# Editing a nanobody against a nuclear transport factor 2 family protein

The target is a nuclear transport factor 2 family protein from the pseudomallei group: MGAAGAVAPRGCACAALRARPPATEVPRQPRPHRMEIDAISRALQIYFDVMYECDLEKFDLVFHPTSSLFTMKDGELSVRPFARYRSEIAARTPPKSVSQPRMDAILQIAVLSPEIAFAQVRVRLFGKVFIDNLNLLKFDGRWMIVAKIFHHARTIAAV

The starting nanobody, numbered sequentially along its chain: QVQLQESGGGLVQAGGSLRLSCAASGSLDDITIIGWYRQAPGKQRELLASIVNRFRINYADSVKDRFTISRDNAKNTVYLQINSLKPEDTAVYYCNSKILGPGSEKYDYWGQGTQVTVSS

In silico complex, binder last:
């Protein structure tokens, strides 16, 4: 993830008084795209943990209460609102409980604005591998999923 | 590091009200979940109310009609308004904050607690 673009210069000098580097000649508008990719990646890592651990506190960090899941099932629209999906996560056997090998991957992140983004990820749930298209908005400084459109991409041998 | 200090407890008659305060050292901006718990003698600590990601409010069913959680970012303080108090609400009330991240990244901070005693 150390992409060609540098992280904050000379270390992660973000906010607060901590290690404020000397003023560099920076544009009035730094490159927020890279900072947002890092923040979105962190949110996506928490999302992967939700799938692996079924941790509801982490679920509540990354899923906005207005969110819904969408897919097509046999040609018909299937929609799961936040409350229903949350209940399903609460009842699910976590892959962590059987130490299942993970297949998490961030396949794409597109930052459309400082507050609007798209991510495509891969997640394994037991013998199934999914590709999830996640639409994210930034609420009060935190990236949250407001829509998940998912596809069961393949089935792998159960272990 | 976050330090939490509860205040506002005391002795109150049944039917009365109290407003509990939880003052935080450091910014609430990094806290992902902040909430109020209580523990009566001989009982397990129970969650009463929480704020997740600064906006999502949850209440335990037992208190949702009587308790209100709120926060004041300017004062770096979270409140619990507790109304229509009953003797069974007698407990030590604790403020808790959590910072949750990927993997095992979890920081969990507790205040010292404030006693609420409800007389009949």
């Amino acid at each position: 993830m150390g992409a060609a673009g540098a992280v904050a210069p000379r270390g992660c000098a973000c906010a607060a008084l901590r290690a404020r580097p000397p003023a560099t000649e920076v544009p009035r508008q730094p490159r927020p795209h890279r900072m947002e990719i890092d923040a979105i990646s962190r949110a996506l890592q928490i999302y992967f943990d939700v799938m692996y651990e079924c941790d509801l506190e982490k679920f509540d960090l990354v899923f906005h209460p207005t969110s819904s899941l969408f897919t097509m099932k046999d040609g018909e629209l299937s929609v799961r609102p936040f409350a229903r999906y949350r209940s399903e996560i609460a009842a699910r056997t976590p892959p962590k409980s059987v130490s299942q090998p993970r297949m998490d991957a961030i396949l794409q992140i597109a930052v459309l604005s400082p507050e609007i983004a798209f991510a495509q990820v891969r997640v394994r749930l037991f013998g199934k591998v999914f590709i999830d298209n996640l639409n994210l908005l930034k609420f009060d400084g935190r990236w949250m999923i407001v829509a998940k459109i998912f596809h069961h991409a393949r089935t792998i041998a159960a272990v | 590091q976050v330090q939490l200090q509860e205040s506002g407890g005391g002795l109150v008659q049944a039917g009365g009200s109290l407003r509990l305060s939880c003052a935080a050292s450091g910014s609430l901006d990094d806290i992902t979940i902040i909430g109020w718990y209580r523990q009566a003698p001989g009982k397990q600590r129970e969650l009463l109310a929480s704020i997740v990601n600064r906006f999502r409010i949850n209440y335990a069913d037992s208190v949702k009609d009587r308790f209100t959680i709120s926060r004041d970012n300017a004062k770096n303080t979270v409140y619990l308004q507790i109304n229509s108090l009953k003797p069974e609400d007698t407990a030590v009330y604790y403020c808790n904050s959590k910072i949750l991240g990927p993997g095992s990244e979890k920081y969990d901070y507790w205040g010292q607690g404030t006693q609420v005693t409800v007389s009949s």

Every structure and effect described here is computed, not measured.

## T32S

Against the starting design, T32S likely wins on binding, and it becomes the working design. This CDR1 edit removes a methyl group, yet serine rests against the target's Leu61 just as threonine does. The gains lie elsewhere: binder Arg54 meets target Arg142, the Gly101 backbone hydrogen-bonds to target Lys58, and Lys106 forms a salt bridge with target Asp55. The smaller residue may let the loops settle differently.

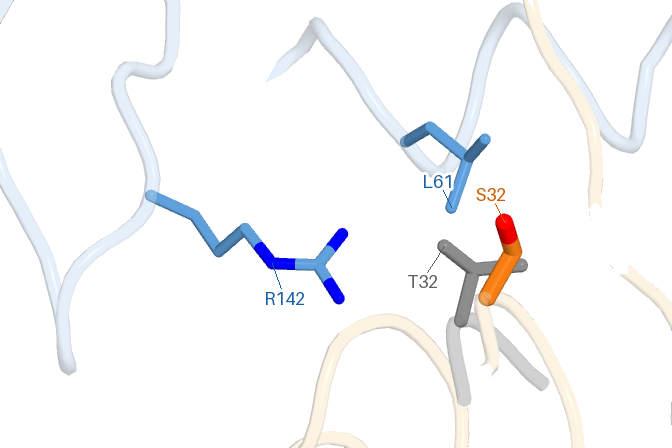
T32S beside target Leu61 and Arg142, with the old side chain gray, the new one orange and target residues blue. Dashes in these pictures mark polar contacts in a single prediction; the description keeps to bonds found in a majority of the models.

## L100F

Our model suggests that L100F hinders recognition of the target, so leucine stays. In CDR3, Leu100 lies against the target's Glu57 and Leu61, whereas phenylalanine touches Lys58 and Leu61. A few contacts appear elsewhere, but binder Gly101 loses its hydrogen bond and Pro102 leaves target Arg42 and Gln45. The ring seems to displace the loop.

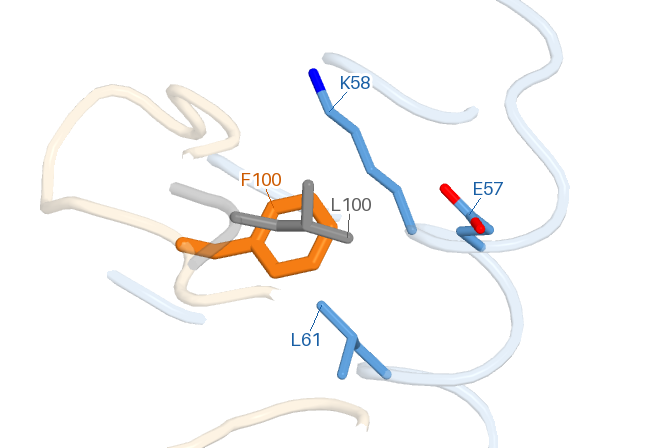
L100F with target Glu57, Lys58 and Leu61.

## R54I, G101R and E105R

Together, R54I, G101R and E105R are predicted to weaken binding sharply, and all are dropped. In CDR2, isoleucine touches the target's Asp140 and Arg142 but lacks arginine's hydrogen bond to the Asp140 backbone. Binder Arg101 keeps the backbone bond to target Lys58. Reversing the charge at binder position 105 removes a salt bridge with target Arg42, which Pro102 also stops touching. That reversal is a plausible culprit, though it is not tested alone.

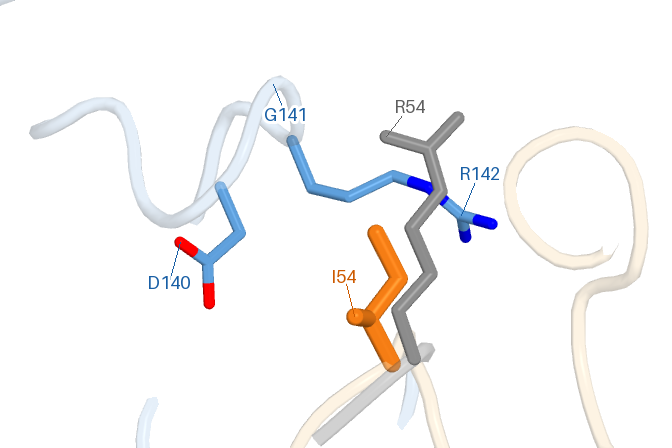
R54I with target Asp140, Gly141 and Arg142.

## N53F

With N53F in place, the binder is expected to hold the target about as before, and the working design keeps asparagine. Asn53 in CDR2 hydrogen-bonds to the target's Arg142 and Leu61 backbone. Phenylalanine only leans on those residues, and neighboring Arg54 loses its contacts with target Asp140 and Arg142. The ring's broader surface may offset the missing bonds.

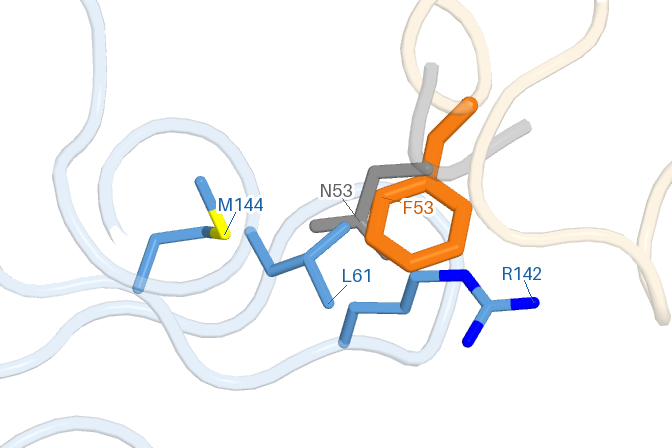
N53F with target Leu61, Arg142 and Met144.

## I33S, F55W and R56K

The predicted outcome of I33S, F55W and R56K is a large loss in target engagement, and none is kept. In the working design, Ile33 touches target Glu57, Phe55 touches Met144, and Arg56 pairs with Asp60 while resting on Phe82. The variant has no reliable modelled placement, so its contacts cannot explain the loss.

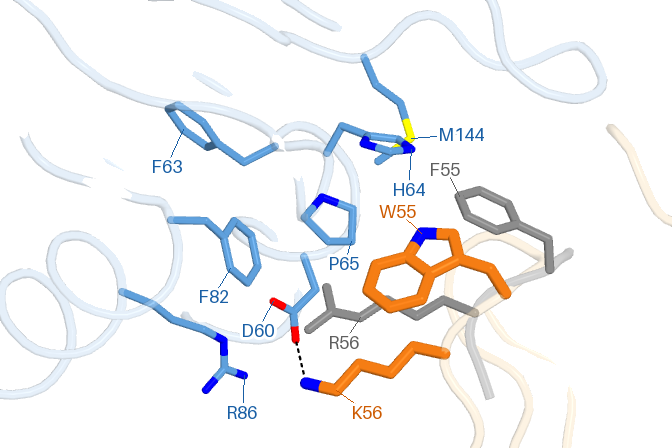
R56K and F55W with target Asp60, Phe63, His64, Pro65, Phe82, Arg86 and Met144.

## I33R, R54F and F55Y

Against the working design, the combination of I33R, R54F and F55Y likely loses on binding and is set aside. Binder Arg33 gains a salt bridge with target Glu57, and Tyr55 trades Met144 for Pro65 and hydrogen bonds to the backbone of Asp60 and Phe63. But binder Phe54 finds no lasting partner, and CDR3 loses its links from Gly101 to target Lys58 and from Lys106 to Asp55. The new polar contacts apparently do not cover the losses.

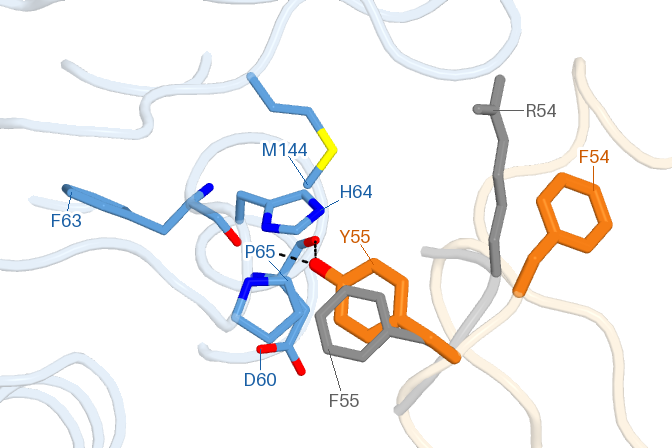
F55Y and R54F with target Asp60, Phe63, His64, Pro65 and Met144, the old binder laid onto the new pose.

## P102L

Our model suggests that P102L severely hinders recognition, so proline remains. Pro102 in CDR3 nestles against the target's helical Arg42, Gln45 and Ile46, while the leucine variant cannot be placed with confidence. Leucine is also hydrophobic, so what goes missing may be proline's compact shape or its stiffening of the loop.

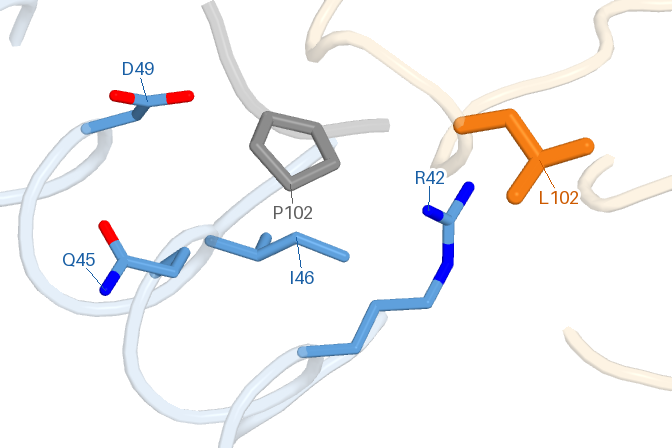
P102L with target Arg42, Gln45, Ile46 and Asp49, the variant laid onto the earlier design's pose.

## G103D

G103D is predicted to weaken binding greatly and is not carried forward. The binder's Gly103 backbone hydrogen-bonds to target Asp49 and Lys58. Aspartate keeps only the first bond and brings a negative charge close to Asp49, while binder Pro102 slips off target Arg42 and Ile46. Charge repulsion and the loss of glycine's backbone freedom could both contribute.

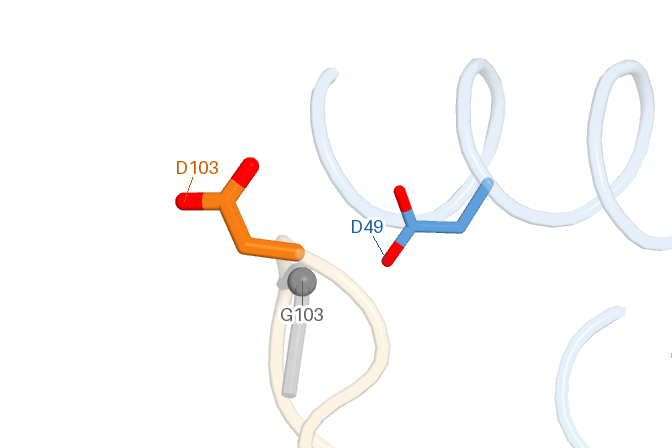
G103D beside target Asp49.

## I31F, R56L and K106R

With I31F, R56L and K106R, the binder is expected to grip the target more tightly, and all three enter the working design. In CDR1, Ile31 only grazes target Arg142, whereas Phe31 hydrogen-bonds to it through the backbone. Binder Leu56 gives up arginine's salt bridge with target Asp60 and its contact with Phe82, lying against Asp60 and Pro65 instead. It also removes a positive charge near target Arg86, which may help.

In CDR3, Arg106 pairs with target Glu57 where lysine pairs with Asp55, and binder Val52 gains contact with target Leu61. No single edit can claim the improvement.

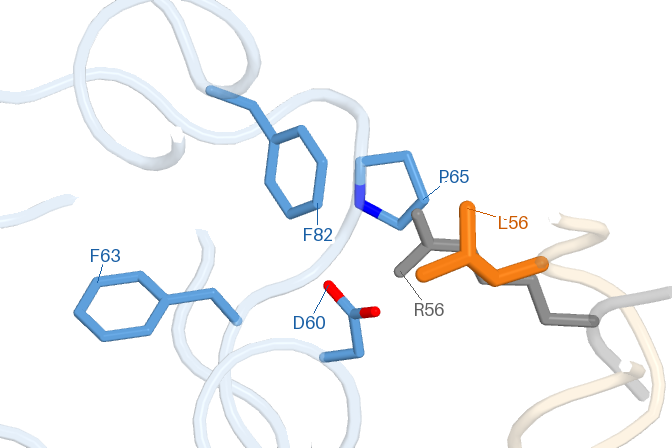
R56L with target Asp60, Phe63, Pro65 and Phe82.

## G101S

For target engagement, the computed outcome of G101S is a loss, so glycine stays. Either residue only brushes the target's Arg42, Ile46, Asp49 and Lys58. With serine, binder Phe31 gains contact with target Arg42, Ala43 and Ile46, but Ser32 leaves Leu61 and Glu105 loses its salt bridge to Arg42. Glycine may matter more for loop shape than for direct contact.

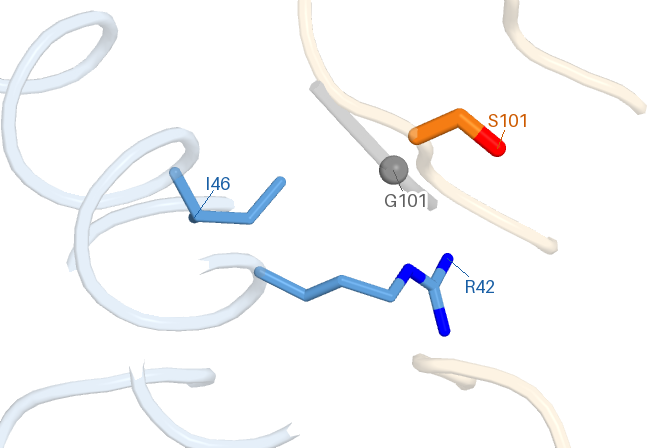
G101S with target Arg42 and Ile46.

## N58H

Against the working design, N58H likely ties on binding and is not adopted. The binder's Asn58 in CDR2 hydrogen-bonds to target Asp60, while histidine makes no lasting contact. Binder Phe55 meanwhile trades target His64 for Asp140. The hydrogen bond appears dispensable.

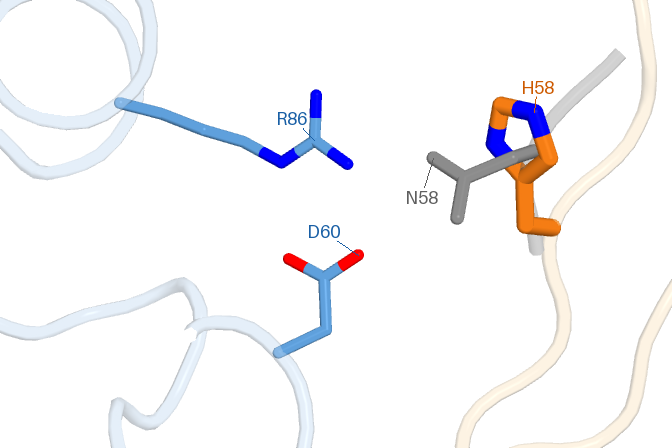
N58H with target Asp60 and Arg86.

## L56S, L100F and E105G

Our model suggests that L56S, L100F and E105G together badly hinder recognition, and they are discarded. Binder Ser56 barely reaches target Asp60 and Pro65, and Gly105 cannot pair with Arg42. Phe100 adds contacts with target Lys58 and Leu61, and CDR1 gains some too, but Ser32 leaves Leu61 and Asn53 loses both hydrogen bonds. L100F is unfavorable alone in an earlier variant, but its share here is unknown.

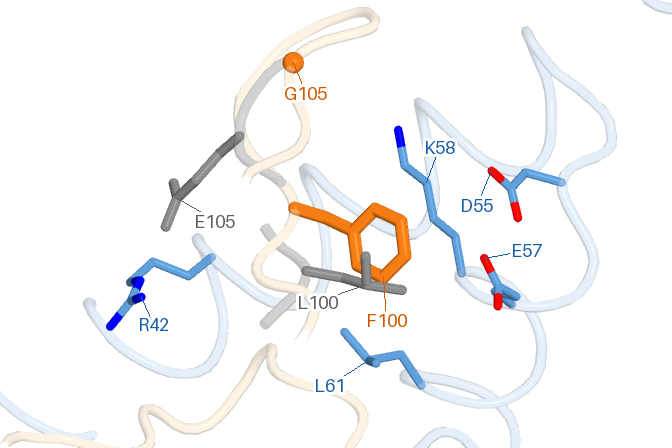
L100F and E105G with target Arg42, Asp55, Glu57, Lys58 and Leu61.

## V52F

V52F is predicted to weaken binding substantially, so valine is retained. Val52 in CDR2 sits against the target's Asp60 and Leu61, while phenylalanine touches only Asp60. The ring is probably too bulky to sit close to this helix, though one lost contact hardly explains so large a drop.

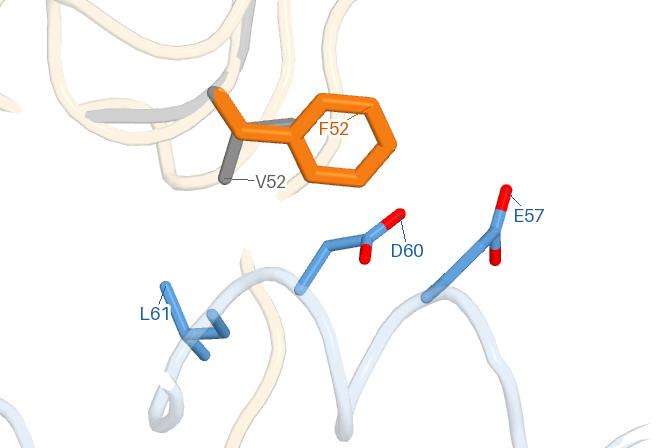
V52F with target Glu57, Asp60 and Leu61, the old binder laid onto the new pose.

## F55W, L100N and G101L

Carrying F55W, L100N and G101L, the binder is expected to hold the target far more loosely, and the working design stands. There, Phe55 lies against target His64, Pro65 and Met144, Leu100 touches Glu57, and Gly101 has almost no contact. The variant's position is too uncertain to read new contacts. Both variants containing Trp55 share this problem, but each has other edits.

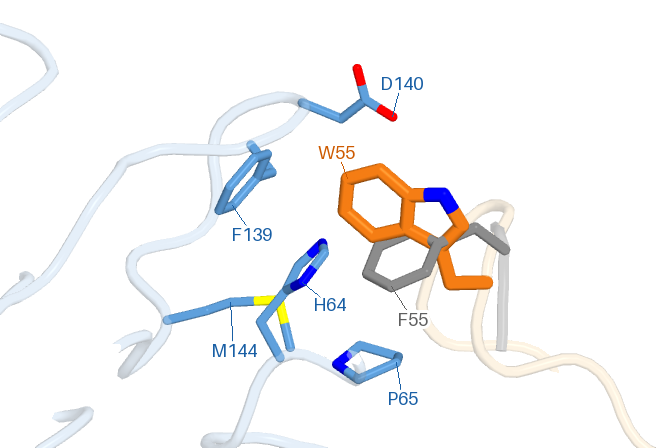
F55W with target His64, Pro65, Phe139, Asp140 and Met144.

## F55D, E105A and R106N

The modelled outcome of F55D, E105A and R106N is a large loss of engagement, and none is kept. Aspartate at binder position 55 abandons the ring's contacts with target His64, Pro65 and Met144. Binder Ala105 cannot pair with target Arg42, and Asn106 loses the salt bridge to Glu57, only skimming Lys58. The combined removal of nonpolar contact and two charge pairs probably accounts for the drop.

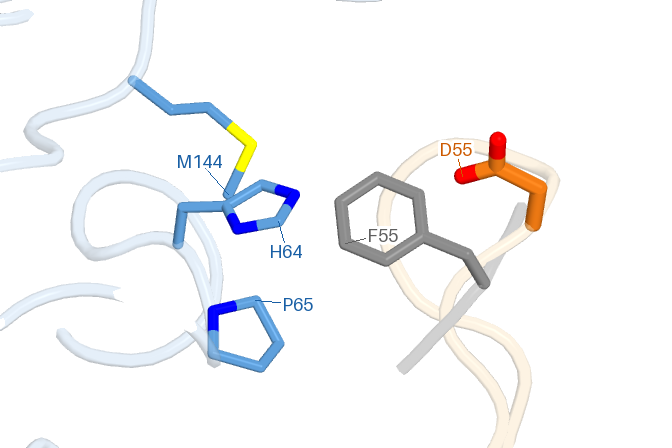
F55D with target His64, Pro65 and Met144.

## The resulting design

The best design carries I31F, T32S, R56L and K106R. It has a confidently modelled interface and is predicted to bind far better than the start.

Its sequence: QVQLQESGGGLVQAGGSLRLSCAASGSLDDFSIIGWYRQAPGKQRELLASIVNRFLINYADSVKDRFTISRDNAKNTVYLQINSLKPEDTAVYYCNSKILGPGSERYDYWGQGTQVTVSS

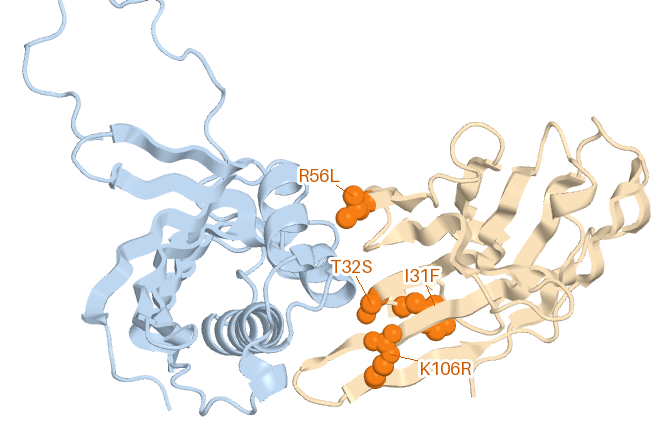
The final complex, with the target pale blue, the binder pale orange and side chains that differ from the start as orange spheres.

## What this target wants

The predictions favor a compact CDR3 against the target's helices. Binder Pro102 fits Arg42, Gln45 and Ile46, Gly103 offers its backbone to Asp49 and Lys58, and Gly101 seems to support the loop's shape. Around them, complementary charges pair binder Glu105 with target Arg42, and binder Lys98 and Arg106 with target Glu57.

Near the target's Glu57, Asp60 and Leu61, modest side chains fare best: serine at binder position 32, valine at 52 and leucine at 100. Binder Phe55 and Leu56 supply nonpolar contact around target Pro65, with Phe55 also reaching His64 and Met144, while the CDR1 backbone bonds to Arg142. The preferences at positions 31, 55, 56, 105 and 106 rest only on combined edits, and Lys98 is never varied. Positions 53 and 58 each tolerate a replacement that gives up hydrogen bonds.

The predictions argue against phenylalanine at binder positions 52 and 100, replacing the proline or glycines at 101 to 103, and placing an acid beside target Asp49.